Interviewer: How does a binder grip a surface where charged and polar side chains sit beside greasy ones, when covering either means displacing water? That is the problem posed by this iron-sulfur cluster biosynthesis family protein from Paenibacillus.

The target sequence is MHIQITDLAAQRLTESLNDQPGYFKVFYDMEGCGCNGIVVLLIVDEPAALDEQIETNLVPFYVDPKHQLNLESSMKLDSQANYSAYTLSSDSGVISSNLRLRDARAAAVGTASASDACML

The starting nanobody is QVQLQESGGGLVQSGGSLRLSCAASRNISEFFIMGWYRQAPGNQRELVASIIYGNATKYVDSVKGRFTISRDIAENTVYLQMNSLNPEDTAVYYCKGVEIKRDRFEAYWGKGTQVTVSS

Here is the predicted structure of the unmutated complex.
């Protein structure tokens, strides 16, 4: 599995860390929406012990191996204009046109005030 | 270990120009992003300009056409050329560098240089 990160997405990812350490994890949220699941990009303090590494042109991303069946072997991560959302796509099409970034690090969780209908 | 040192700030009249410099204690080619941010009193720090992989540039809309970011690897320095300055450009300007270390992004900031534009 490989994700090609565009320049705009790279800039936005580095800003989202707020100068704190963190890792990026592709998460398939099956429980939060009552739908077929939503792909979300998380910032986590550490990858889980069983997480698998996704190679990128920058820093590695991580995924729970139980969820990688919903992902493809070659993907692209791009940032939408005005930093509204990311787009995750592959050769076979768009995986998510509204990929949200959520900061799931312990320091950040206590400051999250607005929540989606979906659970982290 | 990494030090970024800004210089070239000061007082300038509206319509004037300044060139900011950011000297790095390490080879700037090690940073995949270098950029300039600014913070005016009472505001949050905002991105002004960045250079990615040494060639892709991004600017905030309010400075497009007036400011130019560049780098000189031989001088180990990143520059911000600021033209047609107006009082709204008054802020402390910070240099930022981002590198990849041990499979993570690591960011470094300079101490800042004051730019004051009088009307």
């Amino acid at each position: 599995m490989h994700i090609q990160i565009t320049d705009l997405a790279a800039q936005r990812l580095t800003e989202s860390l707020n100068d704190q350490p963190g890792y990026f994890k592709v998460f398939y949220d099956m429980e939060g929406c009552g739908c077929n699941g939503i792909v979300v990009l998380l910032i986590v303090d550490e990858p889980a012990a069983l997480d698998e590494q996704i190679e990128t042109n920058l820093v590695p991303f991580y995924v729970d191996p139980k969820h990688q069946l919903n992902l493809e072997s070659s993907m692209k991560l791009d940032s939408q204009a005005n930093y509204s959302a990311y787009t995750l796509s592959s050769d076979s099409g768009v995986i998510s046109s509204n990929l949200r970034l959520r900061d799931a690090r312990a320091a950040a969780v206590g400051t999250a005030s607005a929540s989606d209908a979906c659970m982290l | 270990q990494v030090q970024l040192q800004e210089s070239g700030g000061g007082l300038v009249q509206s319509g004037g120009s300044l060139r900011l410099s950011c000297a790095a204690s390490r080879n700037i080619s090690e940073f995949f992003i270098m950029g300039w941010y600014r913070q005016a009193p009472g505001n949050q720090r905002e991105l002004v300009a960045s250079i990615i992989y040494g060639n892709a540039t991004k600017y905030v809309d309010s400075v497009k056409g007036r400011f130019t970011i560049s780098r000189d690897i031989a001088e180990n320095t990143v520059y911000l050329q600021m033209n047609s300055l107006n009082p709204e450009d008054t802020a402390v300007y910070y240099c930022k560098g981002v590198e990849i270390k041990r499979d993570r992004f690591e960011a470094y900031w300079g101490k800042g240089t004051q730019v004051t534009v009088s009307s």

Designer: Every structure and outcome here is computed, with nothing measured. Numbering runs sequentially along each chain, without an antibody scheme. Mutations are always in the binder, and the residues they touch are the target's.

Interviewer: Start with phenylalanine 105 to arginine, in CDR3. The ring rests against the target's Thr14, Leu17, Phe24, Leu58 and Val59. Does this favour binding or disfavour it?

Designer: It strongly disfavours predicted binding, and no convincing pose emerges. That patch is mostly hydrophobic, so a charge would probably lose its water without finding a partner.

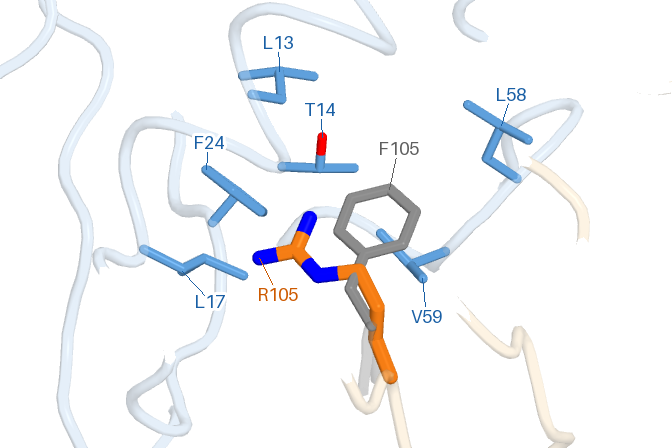
Phenylalanine 105 to arginine, overlaid on the earlier pose near Leu17 and Phe24, with the old side chain gray, the new orange and target residues blue. Here and below, any dashes link polar atoms that lie close in one sampled model; only those that persist from model to model count as bonds in the text.

Interviewer: In CDR2, Ile52 lies against the target's Asp7. Tell me whether isoleucine 52 to methionine affects binding.

Designer: It seems to: predicted binding weakens, and the binder's placement becomes uncertain. Methionine is also nonpolar, but may be too flexible here.

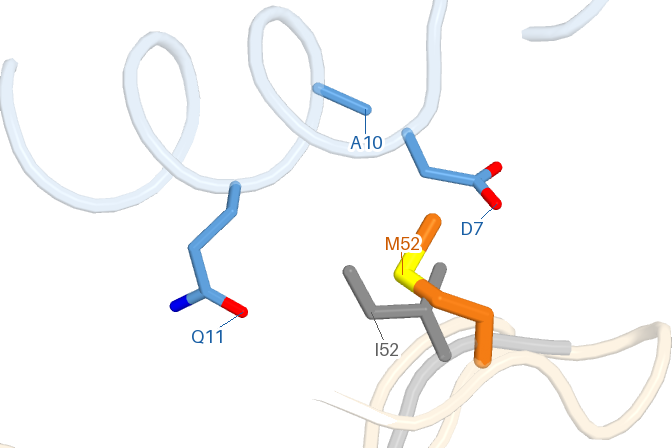
Isoleucine 52 to methionine, near the target's Asp7, Ala10 and Gln11.

Interviewer: Take lysine 58 to leucine, isoleucine 100 to arginine, phenylalanine 105 to tryptophan and alanine 107 to histidine. In order, the old residues touch Leu8 and Tyr83, Leu58 and Val59, the hydrophobic patch and, faintly, Asp19. What would you anticipate?

Designer: A predicted decline, with a different pose. The binder's Leu58 meets Glu15 and Asp19, Arg100 forms a salt bridge with Glu46, Trp105 lies on Pro21 and Tyr23, and His107 has no lasting contact. Leaving the patch probably costs more than these contacts repay, though no single mutation can be blamed.

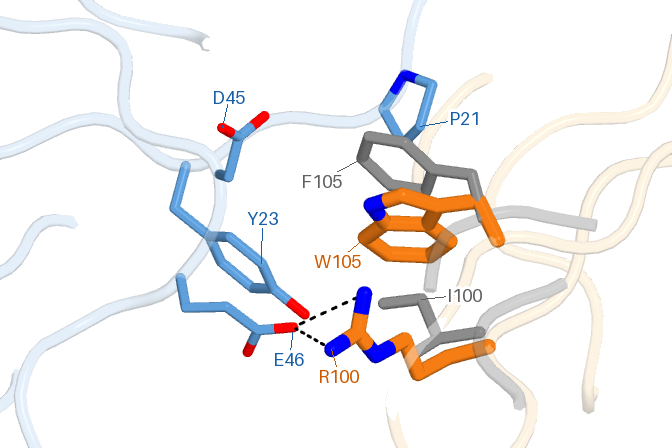
Phenylalanine 105 to tryptophan and isoleucine 100 to arginine, near the target's Pro21, Tyr23 and Glu46, with the old binder overlaid on the new pose.

Interviewer: Ile33, in CDR1, touches Gln11 and Thr14 on the target's helix. Does isoleucine 33 to tyrosine favour binding or disfavour it?

Designer: It heavily disfavours modelled binding, leaving no reliable pose. The ring may be too bulky so close to the helix.

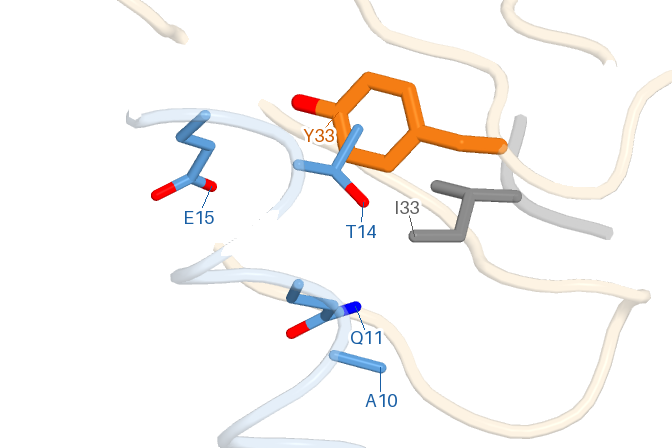
Isoleucine 33 to tyrosine, near the target's Gln11 and Thr14.

Interviewer: Now combine phenylalanine 32 to alanine, alanine 56 to glycine, arginine 104 to threonine and phenylalanine 105 to leucine. The old residues touch, respectively, Thr14 and Leu58, Asp7, Tyr23 and the patch. Is binding affected?

Designer: Apparently: predicted binding weakens. Ala32 loses steady contact, Gly56 only grazes Asp7, and Leu105 misses Phe24. Thr104 keeps Tyr23 and hydrogen-bonds to the Gly22 backbone. Every side chain shrinks, so their combined loss of packing plausibly outweighs that bond.

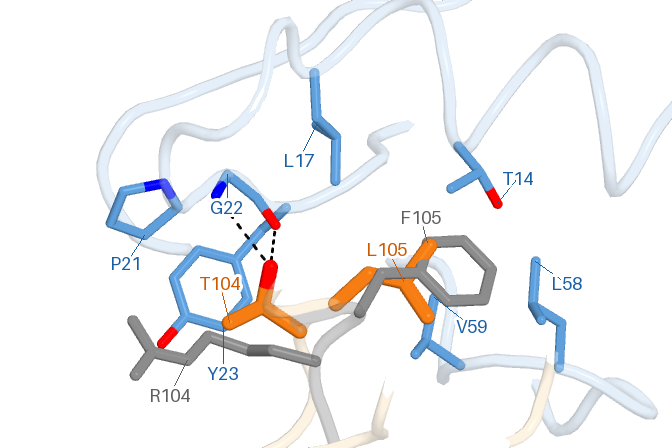
Phenylalanine 105 to leucine and arginine 104 to threonine, near the target's Leu17, Gly22 and Tyr23.

Interviewer: If you tried isoleucine 33 to alanine, again against the target's Gln11 and Thr14, what would you anticipate?

Designer: A steep predicted decline, without a dependable pose. Alanine probably leaves a gap. With tyrosine also faring badly, the space seems to suit a medium-sized side chain.

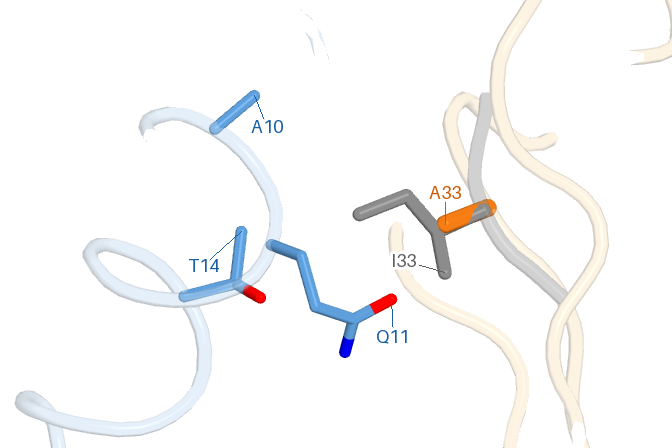
Isoleucine 33 to alanine, overlaid on the earlier pose near the target's Gln11 and Thr14.

Interviewer: Consider isoleucine 52 to asparagine, alanine 56 to leucine, lysine 58 to glutamate and phenylalanine 105 to tryptophan. The first two positions touch Asp7, the third Leu8 and Tyr83, the fourth the patch. Favourable or unfavourable?

Designer: Very unfavourable in the prediction, which finds no credible pose. Glutamate near the target's acidic Asp7 could be repelled, or tryptophan could crowd the patch, but the effects cannot be separated.

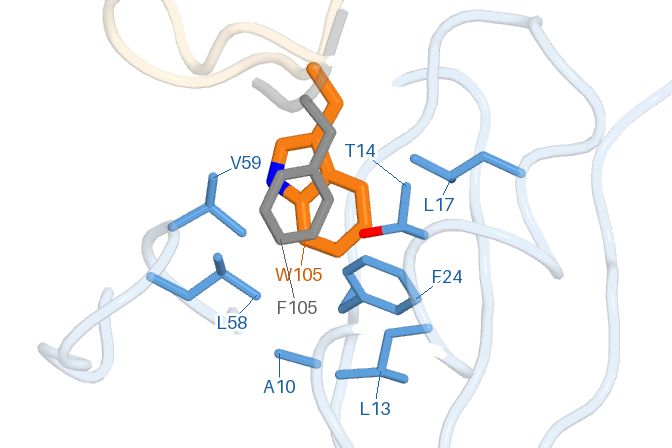
Phenylalanine 105 to tryptophan, near the target's Leu17, Phe24 and Val59.

Interviewer: Tell me whether isoleucine 52 to valine, against the target's Asp7, affects binding.

Designer: It seems to: computed binding weakens sharply, and the pose is unresolved. Valine keeps the branching but loses a carbon, so reach may matter.

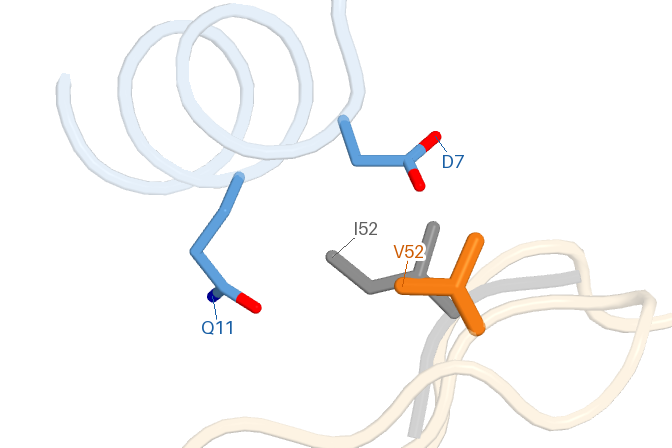
Isoleucine 52 to valine, overlaid on the earlier pose near the target's Asp7 and Gln11.

Interviewer: Ala107, in CDR3, just brushes the target's Asp19. What would you anticipate from alanine 107 to serine?

Designer: A predicted improvement, making this the working design. Serine also only brushes Asp19, so the contacts don't explain the gain.

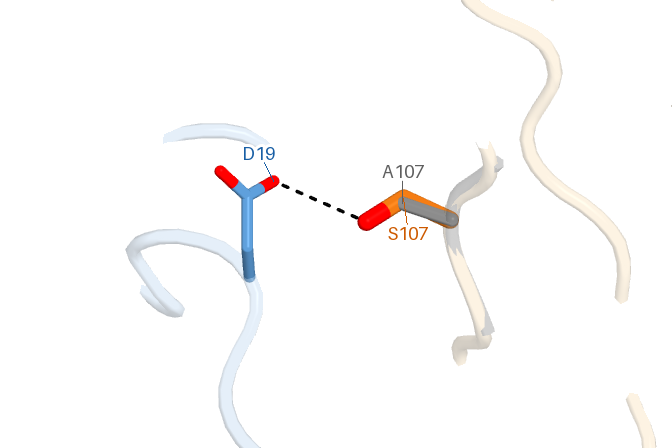
Alanine 107 to serine, near the target's Asp19.

Interviewer: Does phenylalanine 105 to leucine, alone in the hydrophobic patch, favour binding or disfavour it?

Designer: It strongly disfavours predicted binding. Leucine keeps Thr14, Leu17, Leu58 and Val59 but loses Phe24, and the binder's Tyr53 comes off the target's Leu58. Being greasy seems insufficient without the ring's reach and shape.

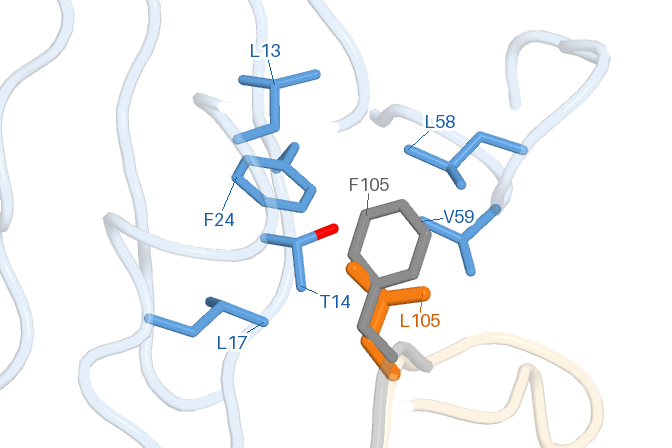
Phenylalanine 105 to leucine, near the target's Leu17, Phe24 and Leu58.

Interviewer: In the working design, Ile33 leans on the target's Gln11. Does isoleucine 33 to asparagine affect binding?

Designer: It appears to: modelled binding weakens greatly. Asn33 merely skims Thr14, and the binder's framework Tyr37 loses its hydrogen bond to Glu15. Similar size with a polar amide seems a poor substitute for nonpolar packing.

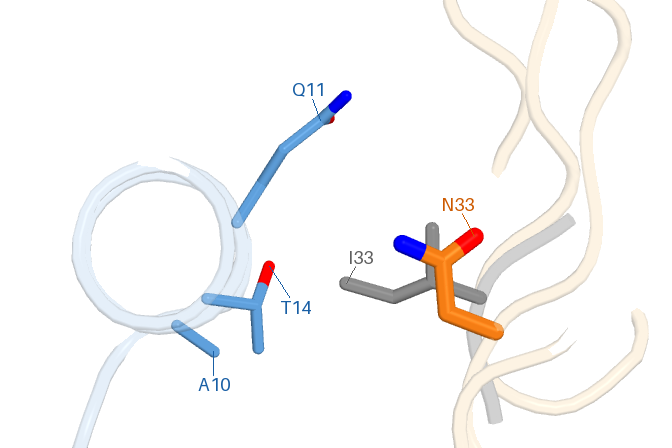
Isoleucine 33 to asparagine, near the target's Ala10, Gln11 and Thr14.

Interviewer: Asp103, in CDR3, sits against the target's Pro60. If you tried aspartate 103 to phenylalanine, what would you anticipate?

Designer: A predicted decline. The ring touches Pro60 too, but gains no other partner. It may just leave greasy surface exposed where aspartate was comfortable in water.

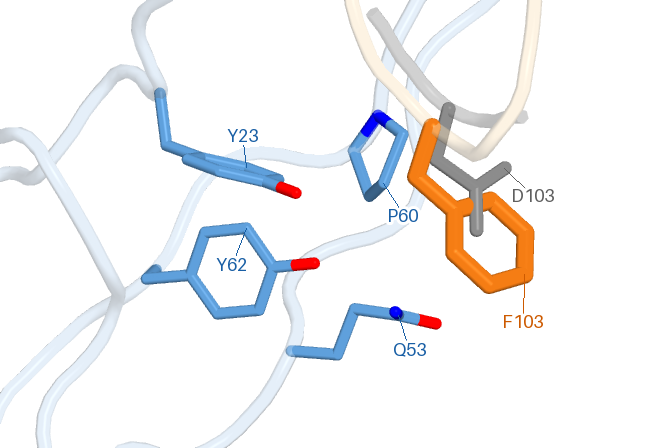
Aspartate 103 to phenylalanine, near the target's Pro60 and Tyr62.

Interviewer: Its neighbour Arg104 lies on the target's Tyr23. Does arginine 104 to leucine favour binding or disfavour it?

Designer: It favours predicted binding and joins Ser107 in the working design. Leucine retains Tyr23. Elsewhere, the binder's Ala56 settles onto Asp7 while its Tyr53 leaves Leu58. The tyrosine contact probably needs no charge, and leucine offers packing with less flexibility to lose.

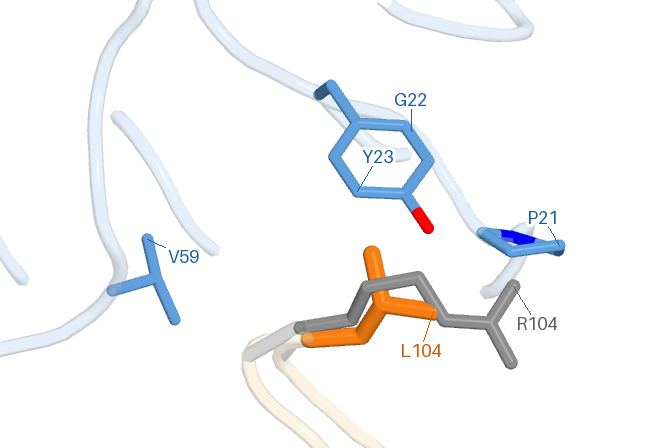
Arginine 104 to leucine, near the target's Gly22 and Tyr23.

Interviewer: Tell me whether isoleucine 52 to phenylalanine, against the target's Asp7, affects binding.

Designer: It seems to: predicted binding improves, and the mutation is kept. The ring covers Asp7 and Gln11, and the binder's Ile33 gains Ala10, although its Ala56 loosens from Asp7 and its Lys96 loses a salt bridge to Asp19. A broad, rigid face may cover this helix better than valine, isoleucine or methionine can.

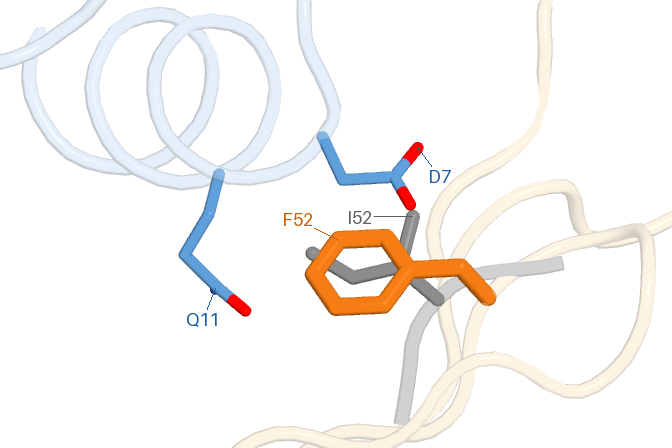
Isoleucine 52 to phenylalanine, near the target's Asp7 and Gln11.

Interviewer: Take phenylalanine 32 to methionine, alanine 56 to serine, lysine 58 to leucine and glutamate 99 to leucine. Phe32 touches Thr14 and Leu58, Ala56 grazes Asp7, Lys58 touches Leu8, and Glu99 has no steady partner. What would you anticipate?

Designer: A predicted improvement, so all four enter the working design. Ser56 hydrogen-bonds to Asp7, and the binder's Leu58 covers Leu8 and Gln11. Met32 keeps only the target's Leu58, Leu99 still lacks a partner, and Ile33 leaves Gln11. A hydroxyl suits a carboxylate and leucine suits leucine, but the credit belongs to the set.

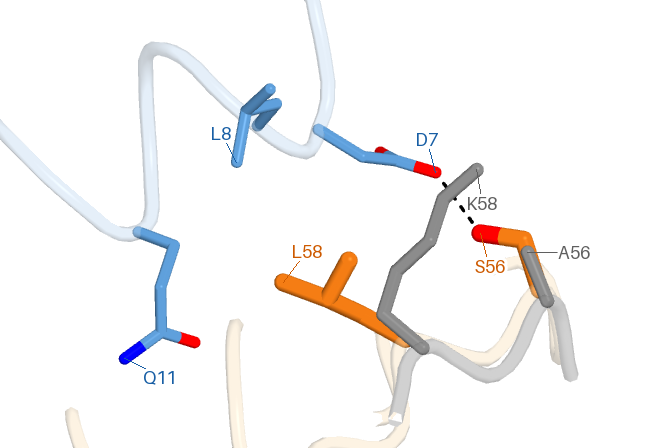
Lysine 58 to leucine and alanine 56 to serine, near the target's Asp7, Leu8 and Gln11.

Interviewer: Phe52 now rests on the target's Asp7. Does phenylalanine 52 to tyrosine favour binding or disfavour it?

Designer: It markedly disfavours predicted binding. Yet tyrosine touches Asp7 and Gln11, hydrogen-bonding to the backbone of the first and also to the second, while the binder's Leu104 loses Gly22. The contacts don't readily explain the drop; perhaps those bonds fail to repay stripping water from the hydroxyl.

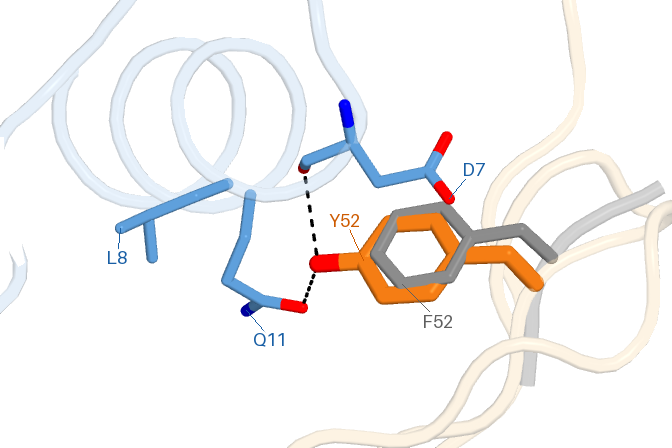
Phenylalanine 52 to tyrosine, near the target's Asp7, Leu8 and Gln11.

Interviewer: Combine methionine 32 to histidine, valine 98 to glutamine, isoleucine 100 to tryptophan and phenylalanine 105 to leucine. The old residues touch, respectively, Leu58, Thr14, Leu58 and Val59, and the patch. Is binding affected?

Designer: Apparently: computed binding weakens severely. The first three keep their partners, with Gln98 hydrogen-bonding to Thr14 and Trp100 to the Leu58 backbone. The binder's Lys96 regains Asp19, and its Asp103 hydrogen-bonds to Tyr62. But Leu105 misses Leu17 and Phe24. That mutation fared badly alone, making it a likely contributor, though the others may share the blame.

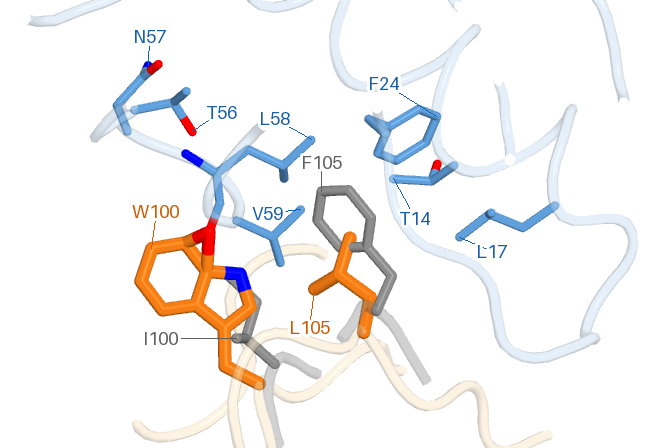
Phenylalanine 105 to leucine and isoleucine 100 to tryptophan, near the target's Leu17, Phe24 and Leu58.

Interviewer: If you tried phenylalanine 105 to tyrosine in that same patch, what would you anticipate?

Designer: A predicted decline. Tyrosine holds Thr14, Leu17, Phe24 and Val59 but loses Leu58. The ring probably preserves much of the fit, while its hydroxyl sits poorly among nonpolar neighbours.

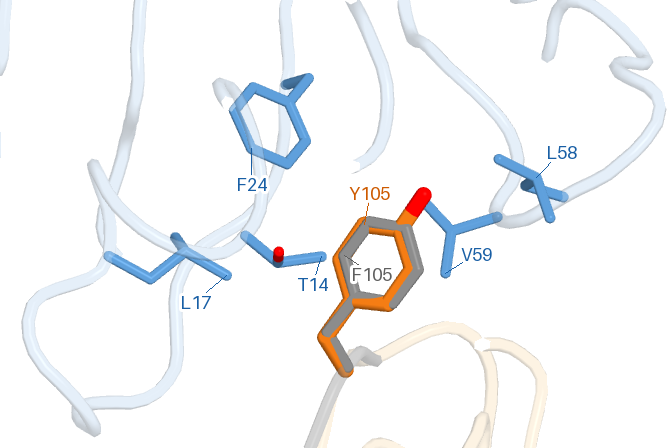
Phenylalanine 105 to tyrosine, near the target's Phe24, Leu58 and Val59.

Interviewer: Does phenylalanine 52 to arginine, against the target's Asp7, favour binding or disfavour it?

Designer: It strongly disfavours predicted binding, and no trustworthy pose remains. An opposite charge nearby guarantees no salt bridge, and a flexible, charged chain probably cannot replace the ring's packing.

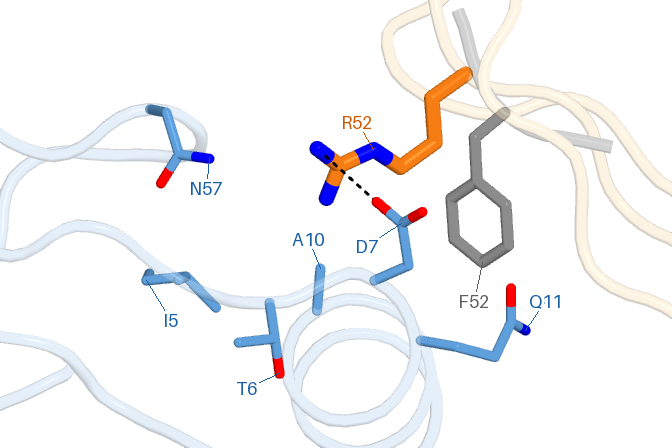
Phenylalanine 52 to arginine, near the target's Asp7, Ala10 and Gln11.

Interviewer: Which design comes out best overall?

Designer: The one carrying Met32, Phe52, Ser56, Leu58, Leu99, Leu104 and Ser107. It is predicted to bind far better than the start, with a confidently modelled interface.

Its sequence is QVQLQESGGGLVQSGGSLRLSCAASRNISEFMIMGWYRQAPGNQRELVASIFYGNSTLYVDSVKGRFTISRDIAENTVYLQMNSLNPEDTAVYYCKGVLIKRDLFESYWGKGTQVTVSS

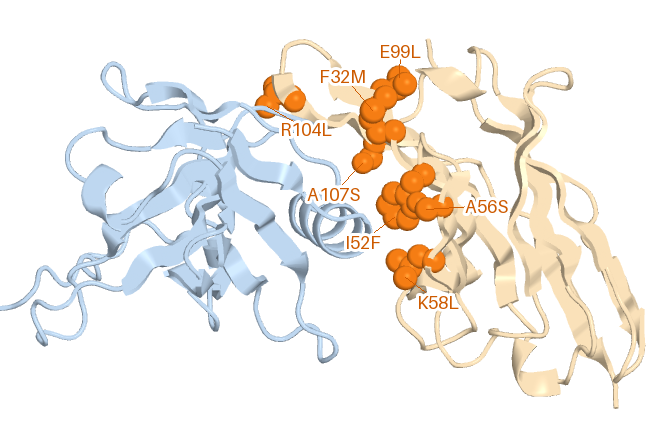
The whole final complex, with the target pale blue, the binder pale orange and side chains that differ from the start as orange spheres.

Interviewer: So what does this target want from a binder?

Designer: The predictions favour phenylalanine at binder position 105, filling the patch around the target's Leu17, Phe24, Leu58 and Val59, and another at 52 against the helix at Asp7. They favour medium-sized, nonpolar isoleucine at 33, leucine at 104 against Tyr23, aspartate over phenylalanine at 103, and serine at 107 for unclear reasons.

Around these, the binder's Met32, Val98 and Ile100 supply nonpolar packing, while its framework Tyr37, Ser50 and Trp109 hydrogen-bond to the target's Gln11, Glu15 and Asp19. The binder's Ser56 and Leu58 suit Asp7 and Leu8, though their support comes only from a combined trial.

The predictions disfavour shrinking binder positions 33, 52 or 105, putting a bulky ring or an amide at 33, and adding a hydroxyl or positive charge at 52 or 105. Here, extra hydrogen bonds do not appear to make up for a poorer nonpolar fit.